# Fitting a nanobody to a charged helix with an aromatic flank

How does a binder grip a surface where acids, bases and aromatic rings lie side by side? Charged groups give up water reluctantly and need suitable partners, while rings need close nonpolar cover. This site, on an integron gene cassette protein from Gammaproteobacteria, demands both from a 119-residue nanobody. All structures and binding outcomes here come from computation, not experiment.

Target sequence: MSISLFLEVEVGSSFEAVLQALDSIQVAYSDDLDKLQGYLPASNTGFGFRIVEPSEAVVAEGLEAEWRMGLLGSFHFRASGFECAWEEICRFIKRYAAVCESRFVLSFQFESIYAARFEQDLIFPDPAAP

Starting nanobody: EVQLLESGGGLVQPGGSLRLSCAASGRTVSSLGMAWFRQAPGKERELVSEIWSSGSIYYADSVKGRFTISRDNSKNTLYLQMNSLKPEDTAVYYCNAEDFSGFRVTTYWGQGTLVTVSS

Folding the sequences together gives this model.
Amino acid sequence: MSISLFLEVEVGSSFEAVLQALDSIQVAYSDDLDKLQGYLPASNTGFGFRIVEPSEAVVAEGLEAEWRMGLLGSFHFRASGFECAWEEICRFIKRYAAVCESRFVLSFQFESIYAARFEQDLIFPDPAAP
Amino acid sequence: EVQLLESGGGLVQPGGSLRLSCAASGRTVSSLGMAWFRQAPGKERELVSEIWSSGSIYYADSVKGRFTISRDNSKNTLYLQMNSLKPEDTAVYYCNAEDFSGFRVTTYWGQGTLVTVSS
């Protein structure tokens, strides 16, 4: 069984901060045209990032964001590898949050929120039951 | 809960060595992401080294080749071997643990151990 987490990032964000965060945790990637993709090495989590134009409303359920999404990230992993994947994704999120000020939300399939920056602080709320 | 207790700090001359220990309780060190941070007077706390629950290891550029992080699961202890110490390594060193089980990130800190590198 595969799990997908989606990172919705405020419009105006670029790949630069994503690349810096990936480099800081020593993750390799392919940067081909308008997509950025690879695998997190410890968990074998697949990831991808793309610019979203035109910007879109934040989709994560239950969030009434005042900002619009312009960068979309995705993480795909097997449920059996959840804890290893979660640690690696959290390591990325922490590095990303340290190198930019974009608002963002990380959610399970656009439902439960697993991490966010709504104003200035990175938070890891308890996920809501689906 | 997880409790962390550092030891091994002290006064050492430049070029000397120290080994810091962080004894953990409440959880096994292999189930946690663990790290050493340091804070020099008047500076912000900085990451020195970390070892993830997966076994991945990171070192800050300022300590690469001089410091070695390790853990001993049988003693439930995290170590930092510090060689070729310099005056700029003077700081309070903190043990850090993070629990990634479930959908949470829970962070724990030790009280710190002072390392002074001076002639």

Numbering is sequential along each chain, with no antibody scheme. The site centres on a target helix bearing acidic E83, E87 and E88, basic R91, K94 and R95, and aromatic F82 and W86. The nanobody meets it through its CDR2 and CDR3 loops. Each mutant is made from, and compared with, the best design so far, initially the starting nanobody.

## G33W/G102M

Can glycines in CDR1 and CDR3 take large side chains? Predicted affinity is far lower, with no reliable pose. Binder G33 only grazes the target's E87 and R91, and G102 its F82 and E83. The added bulk may not fit, or the loops may need glycine's flexibility.

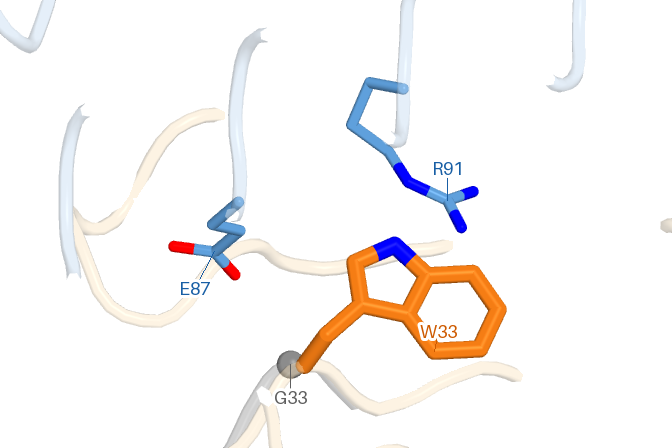
G33W beside target E87 and R91, with the old side chain gray, the new one orange and the target blue. Only one of the repeated predictions is pictured each time, with dashes for its possible hydrogen bonds; some don't hold up in repeat predictions, and the text doesn't count them.

## W52N/V105D

What if hydrophobic residues in CDR2 and CDR3 turn polar? The pair is predicted to weaken binding greatly, leaving no trustworthy pose. Binder W52 rests against the target's I25, E87, E88 and R91, and V105 against its W86 and F124. Asparagine probably covers too little surface, and aspartate would put charge against aromatic rings.

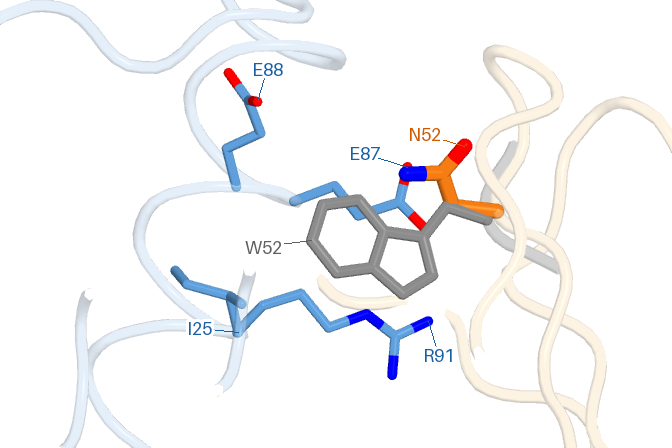
W52N overlaid on the earlier pose, near target I25, E87, E88 and R91.

## F100K

Can lysine replace this CDR3 ring? The predicted effect is strongly negative. Binder F100 lies across the target's W86, E87, C90 and R91. With lysine the nanobody docks differently, and K100 meets the target's Y39, N44 and H76 instead. The ring appears to help anchor the original pose.

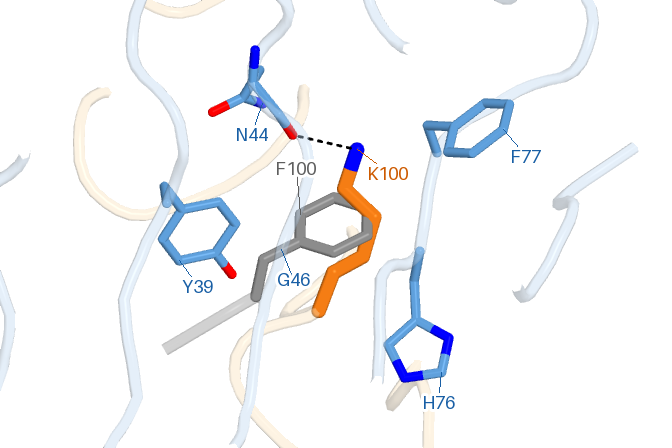
F100K near target Y39, N44 and H76, with the old binder overlaid on the new pose.

## Y58D/F103P/R104K

How does an acid in CDR2 fare alongside a proline and a lysine in CDR3? The mutant is superior by the score and becomes the best design so far. Binder Y58 only brushed the target's S24 and R95, whereas D58 forms a salt bridge with R95. P103 keeps phenylalanine's packing on target F82 and Y114 and adds P127. K104 still lies against target D126, without arginine's salt bridge.

Backbone hydrogen bonding to target W86 shifts from binder position 104 to G102 and P103, suggesting that proline reshapes the loop, while binder E98 and F100 lose hold of target R91. No single mutation can claim the gain.

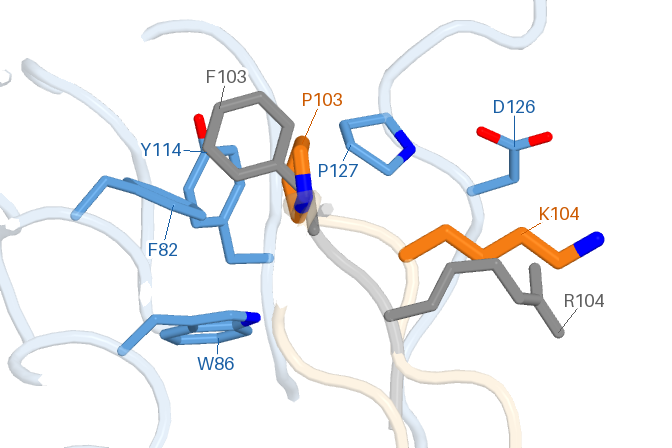
F103P and R104K beside target F82, W86, Y114, D126 and P127.

## S56P/F100L/S101A

Will a CDR2 proline and trimmed CDR3 side chains pass? They are predicted to be very damaging, and no dependable pose emerges. Binder S56 has no lasting contact, S101 leans on target E83, and F100 covers target W86, E87 and C90. Leucine may be a poor stand-in for a flat ring, though proline could also distort CDR2.

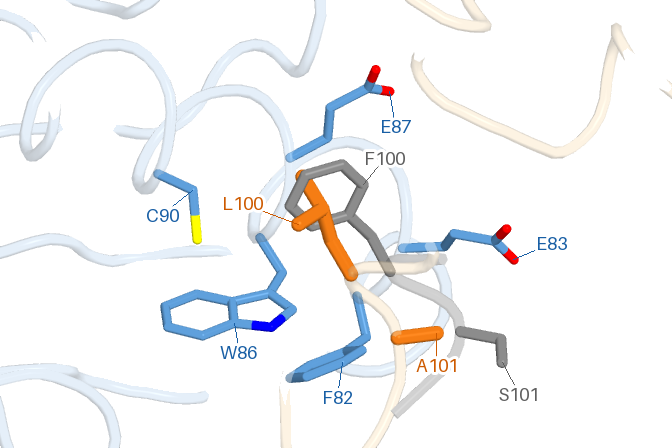
F100L and S101A overlaid on the earlier pose, near target E83, W86, E87 and C90.

## G33R/E50W/P103V

What follows from mutating all three CDRs at once? Predicted affinity drops steeply, and the pose becomes uncertain. Tryptophan cannot keep binder E50's salt bridge to target R95, and arginine may crowd the space by target E87. Valine lacks the backbone constraint of P103, which sits against target F82, Y114 and P127. Any of these could contribute.

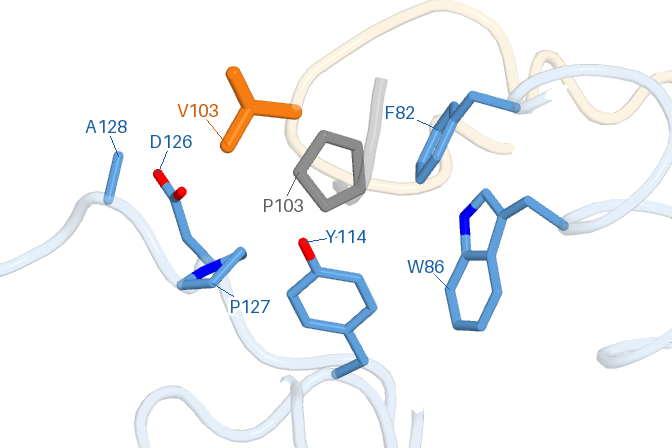
P103V overlaid on the earlier pose, near target F82, W86, Y114 and P127.

## S54Y/F100R

Does adding a ring to CDR2 offset trading one for arginine in CDR3? The mutant is far inferior by the score. Binder Y54 packs against target A42, E87 and E88, which serine at most grazed, and hydrogen-bonds to R91. R100 pairs with target E87 but leaves W86 and approaches the like charge of K94. Binder P103 loses its hydrogen bond to W86, and E50 switches from target R95 to K94. Disruption around W86 plausibly outweighs the new contacts.

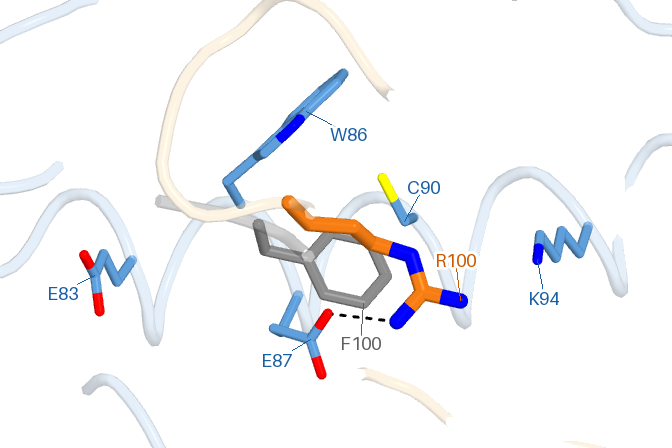
F100R among target E83, W86, E87, C90 and K94.

## W52E/S53Y

Can these CDR2 neighbours become an acid and a ring? The predicted effect is severely negative, with no convincing pose. Binder W52 packs against target E87 and R91, while S53 hydrogen-bonds to E87 through both backbone and side chain. Glutamate could repel E87, and tyrosine probably cannot reproduce serine's close fit.

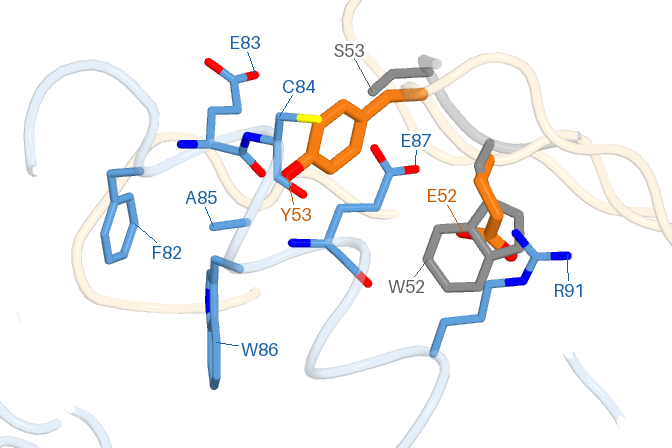
W52E and S53Y overlaid on the earlier pose, near target W86, E87 and R91.

## S53F/D58A/S101E

What about replacing both serines and the aspartate? This is predicted to weaken binding sharply, and docking is unresolved. Phenylalanine lacks binder S53's hydroxyl for target E87, alanine cannot pair with target R95, and E101 would face the target's acidic E83. Each is a plausible liability.

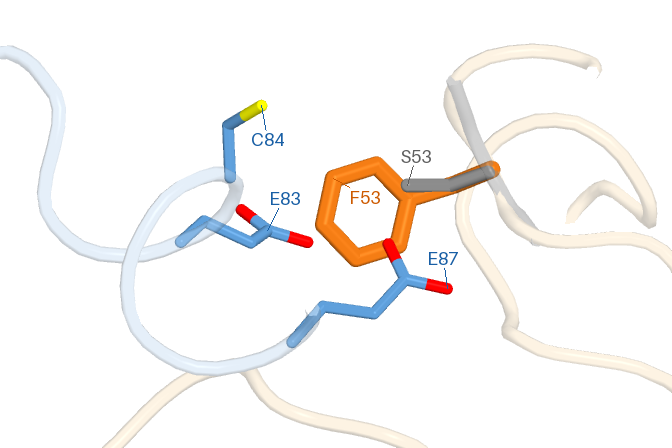
S53F overlaid on the earlier pose, near target E83, C84 and E87.

## F100G/P103F

Can CDR3 carry its phenylalanine at 103 instead of 100? Predicted affinity is much lower, without a credible pose. Glycine leaves no side chain to cover target W86, E87 and C90. A ring replacing binder P103, over by target F82 and Y114, apparently cannot compensate.

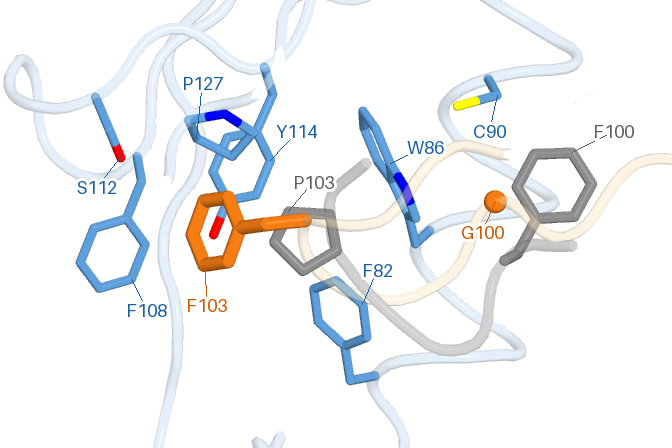
P103F and F100G overlaid on the earlier pose, near target F82, W86, C90 and Y114.

## G33T/S54G/D58E

Do modest size changes in CDR1 and CDR2 help? The mutant is inferior by the score. Binder T33 gains a hydrogen bond to target E87, G54 only skims that residue, and E58 bridges target R91 as well as R95. Binder R27 picks up target E83, while E50 loses R95. With so much polar pairing gained, the contacts do not explain the decline.

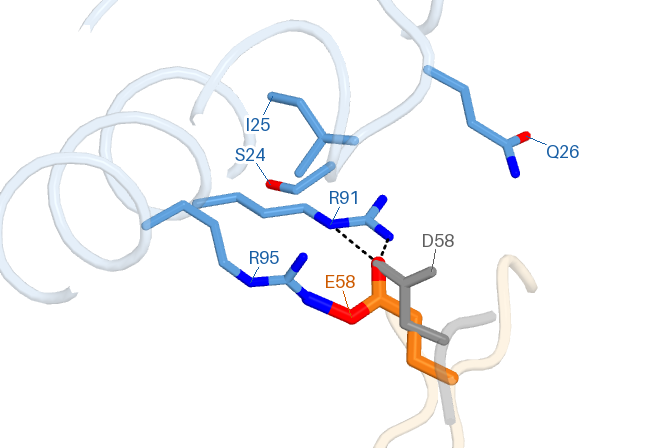
D58E near target S24, R91 and R95.

## F100R

How does this arginine fare alone? It is predicted to be highly damaging, with no reliable pose. As with lysine, a flexible cation seems unable to replace binder F100's flat cover over target W86 and C90, and the target's nearby R91 and K94 may repel it.

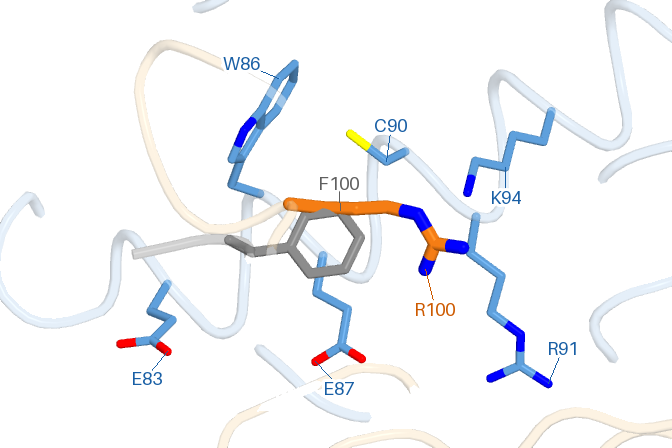
F100R overlaid on the earlier pose, near target W86, E87, C90, R91 and K94.

## G102Y/P103F

Is there room for adjacent rings in CDR3? The predicted effect is negative. Binder F103 packs against target F77, F82, W86 and Y114, but Y102 hardly reaches F82 and E83, and both positions lose their backbone hydrogen bonds to W86. Binder E98 and F100 regain target R91, and S101 bonds to E83. The backbone fit may matter more than these additions.

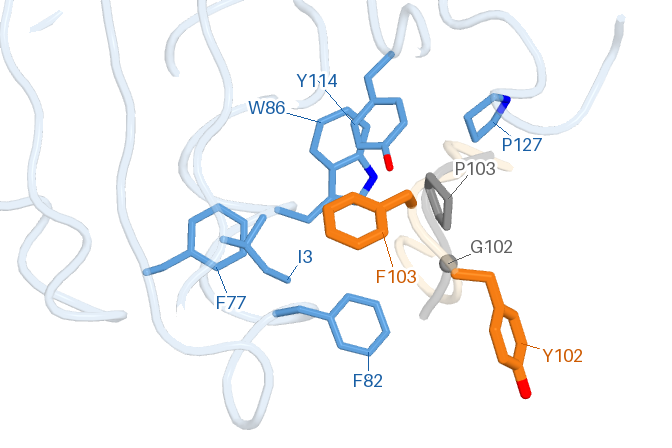
P103F and G102Y near target F77, F82, W86, Y114 and P127.

## D58E

Does lengthening this CDR2 acid matter? It is predicted to be tolerated, scoring about the same, and aspartate stays. The binder's salt bridge moves from target R95 to R91, apparently an even trade. The earlier decline with G33T/S54G/D58E therefore probably involves the other mutations.

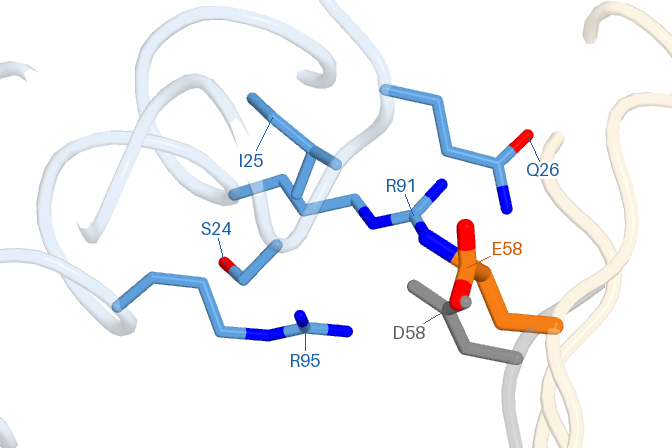
D58E beside target R91 and R95.

## E98D/K104R

Are swaps that preserve charge safe in CDR3? Predicted affinity is far lower. Yet binder D98 keeps the salt bridge to target K94, and R104 adds one to target D126 while retaining the packing there. These contacts do not account for the loss, and neither mutation is tested alone.

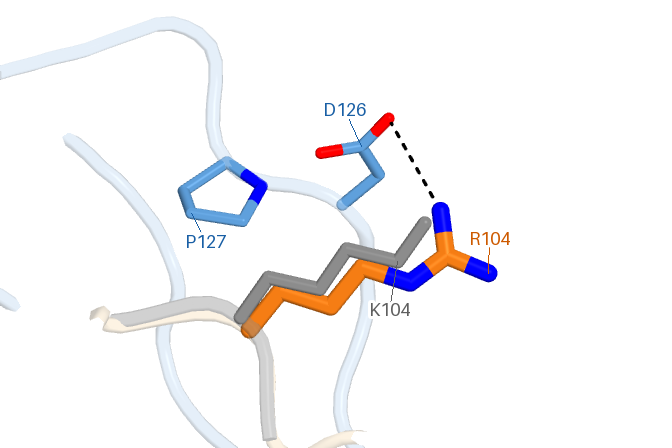
K104R beside target D126 and P127.

## S54Y

What does this CDR2 tyrosine do by itself? It is predicted to strengthen binding, giving a new best design so far. Binder S54 scarcely reached target A42 and E87, whereas Y54 packs against both, plus C84 and E88. The ring seems to fill unused space, and the earlier loss with S54Y/F100R now points to the arginine.

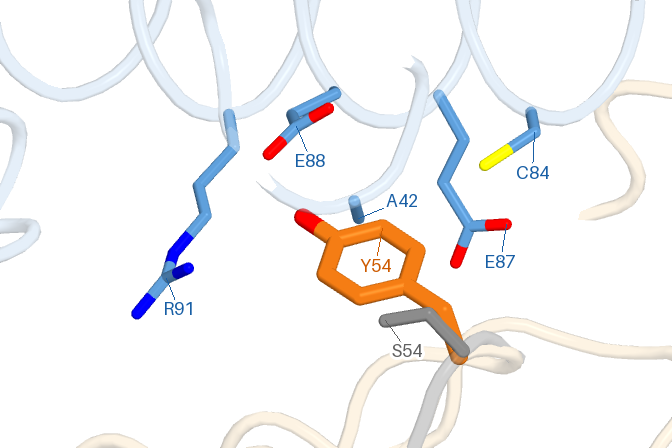
S54Y among target A42, C84, E87, E88 and R91.

## D58Q/G102S

What happens with a neutral amide in CDR2 and a serine in CDR3? The pair is predicted to be advantageous and is carried forward. Binder D58, by now bridging target R91 and R95, gives way to a glutamine that hydrogen-bonds to R95. S102 preserves the backbone bond to target W86. Binder E50 and E98 gain salt bridges to R91, and W52 trades packing on target E87 for I25. Removing an acid may free R91 for other partners, but the mutations are not separated.

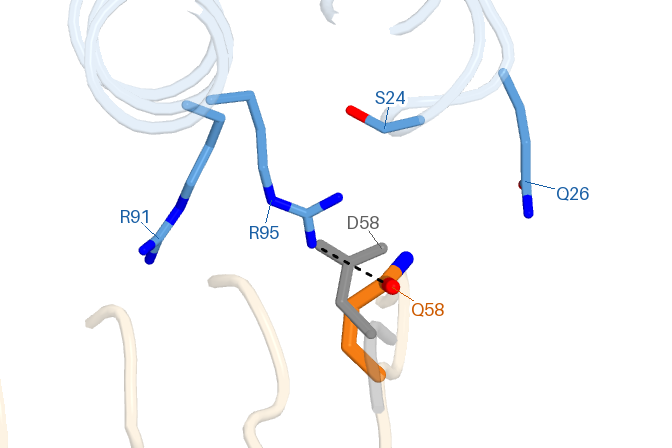
D58Q near target S24, Q26, R91 and R95.

## What this target wants

The best design overall carries S54Y/Y58Q/G102S/F103P/R104K. It is far superior to the start by the score, with a confidently predicted interface.

Final nanobody: EVQLLESGGGLVQPGGSLRLSCAASGRTVSSLGMAWFRQAPGKERELVSEIWSYGSIQYADSVKGRFTISRDNSKNTLYLQMNSLKPEDTAVYYCNAEDFSSPKVTTYWGQGTLVTVSS

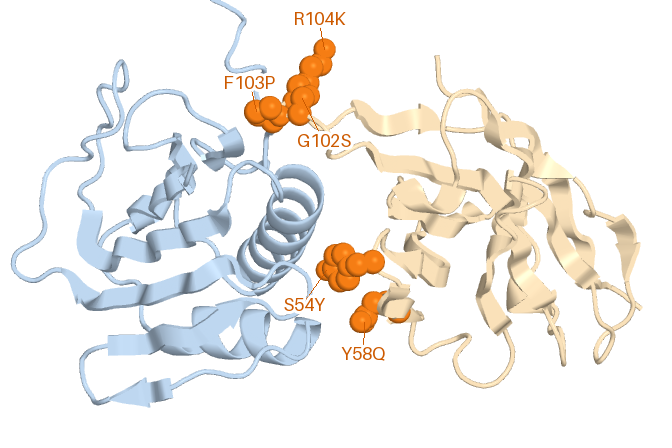
The final complex, with the target pale blue, the binder pale orange and side chains that differ from the start as orange spheres.

The predictions favor aromatic cover along the helix: binder F100 over target W86 and C90, Y54 by A42 and C84, and W52 against I25 and R91. Single mutations support F100 and Y54, whereas W52 is only changed in combination.

Around the target's aromatic flank, they favor a small residue at binder 102 and proline at 103, both bonding to W86 through the backbone. The binder's hydrophobic V105 lies against target W86 and F124, with K104 by D126.

For the charged groups, the favored arrangement has binder E50 and E98 facing target R91, E98 also reaching K94, and a small hydroxyl-bearing S53 holding E87. Binder 58 accepts a polar partner for the target's arginines and need not be charged.

The predictions most clearly disfavor positive charge at binder 100. Mutants with bulky residues at 33, 53 or 102, or with E98D/K104R, also score worse, though always with several mutations at once. An extra salt bridge alone is no assurance of higher predicted affinity.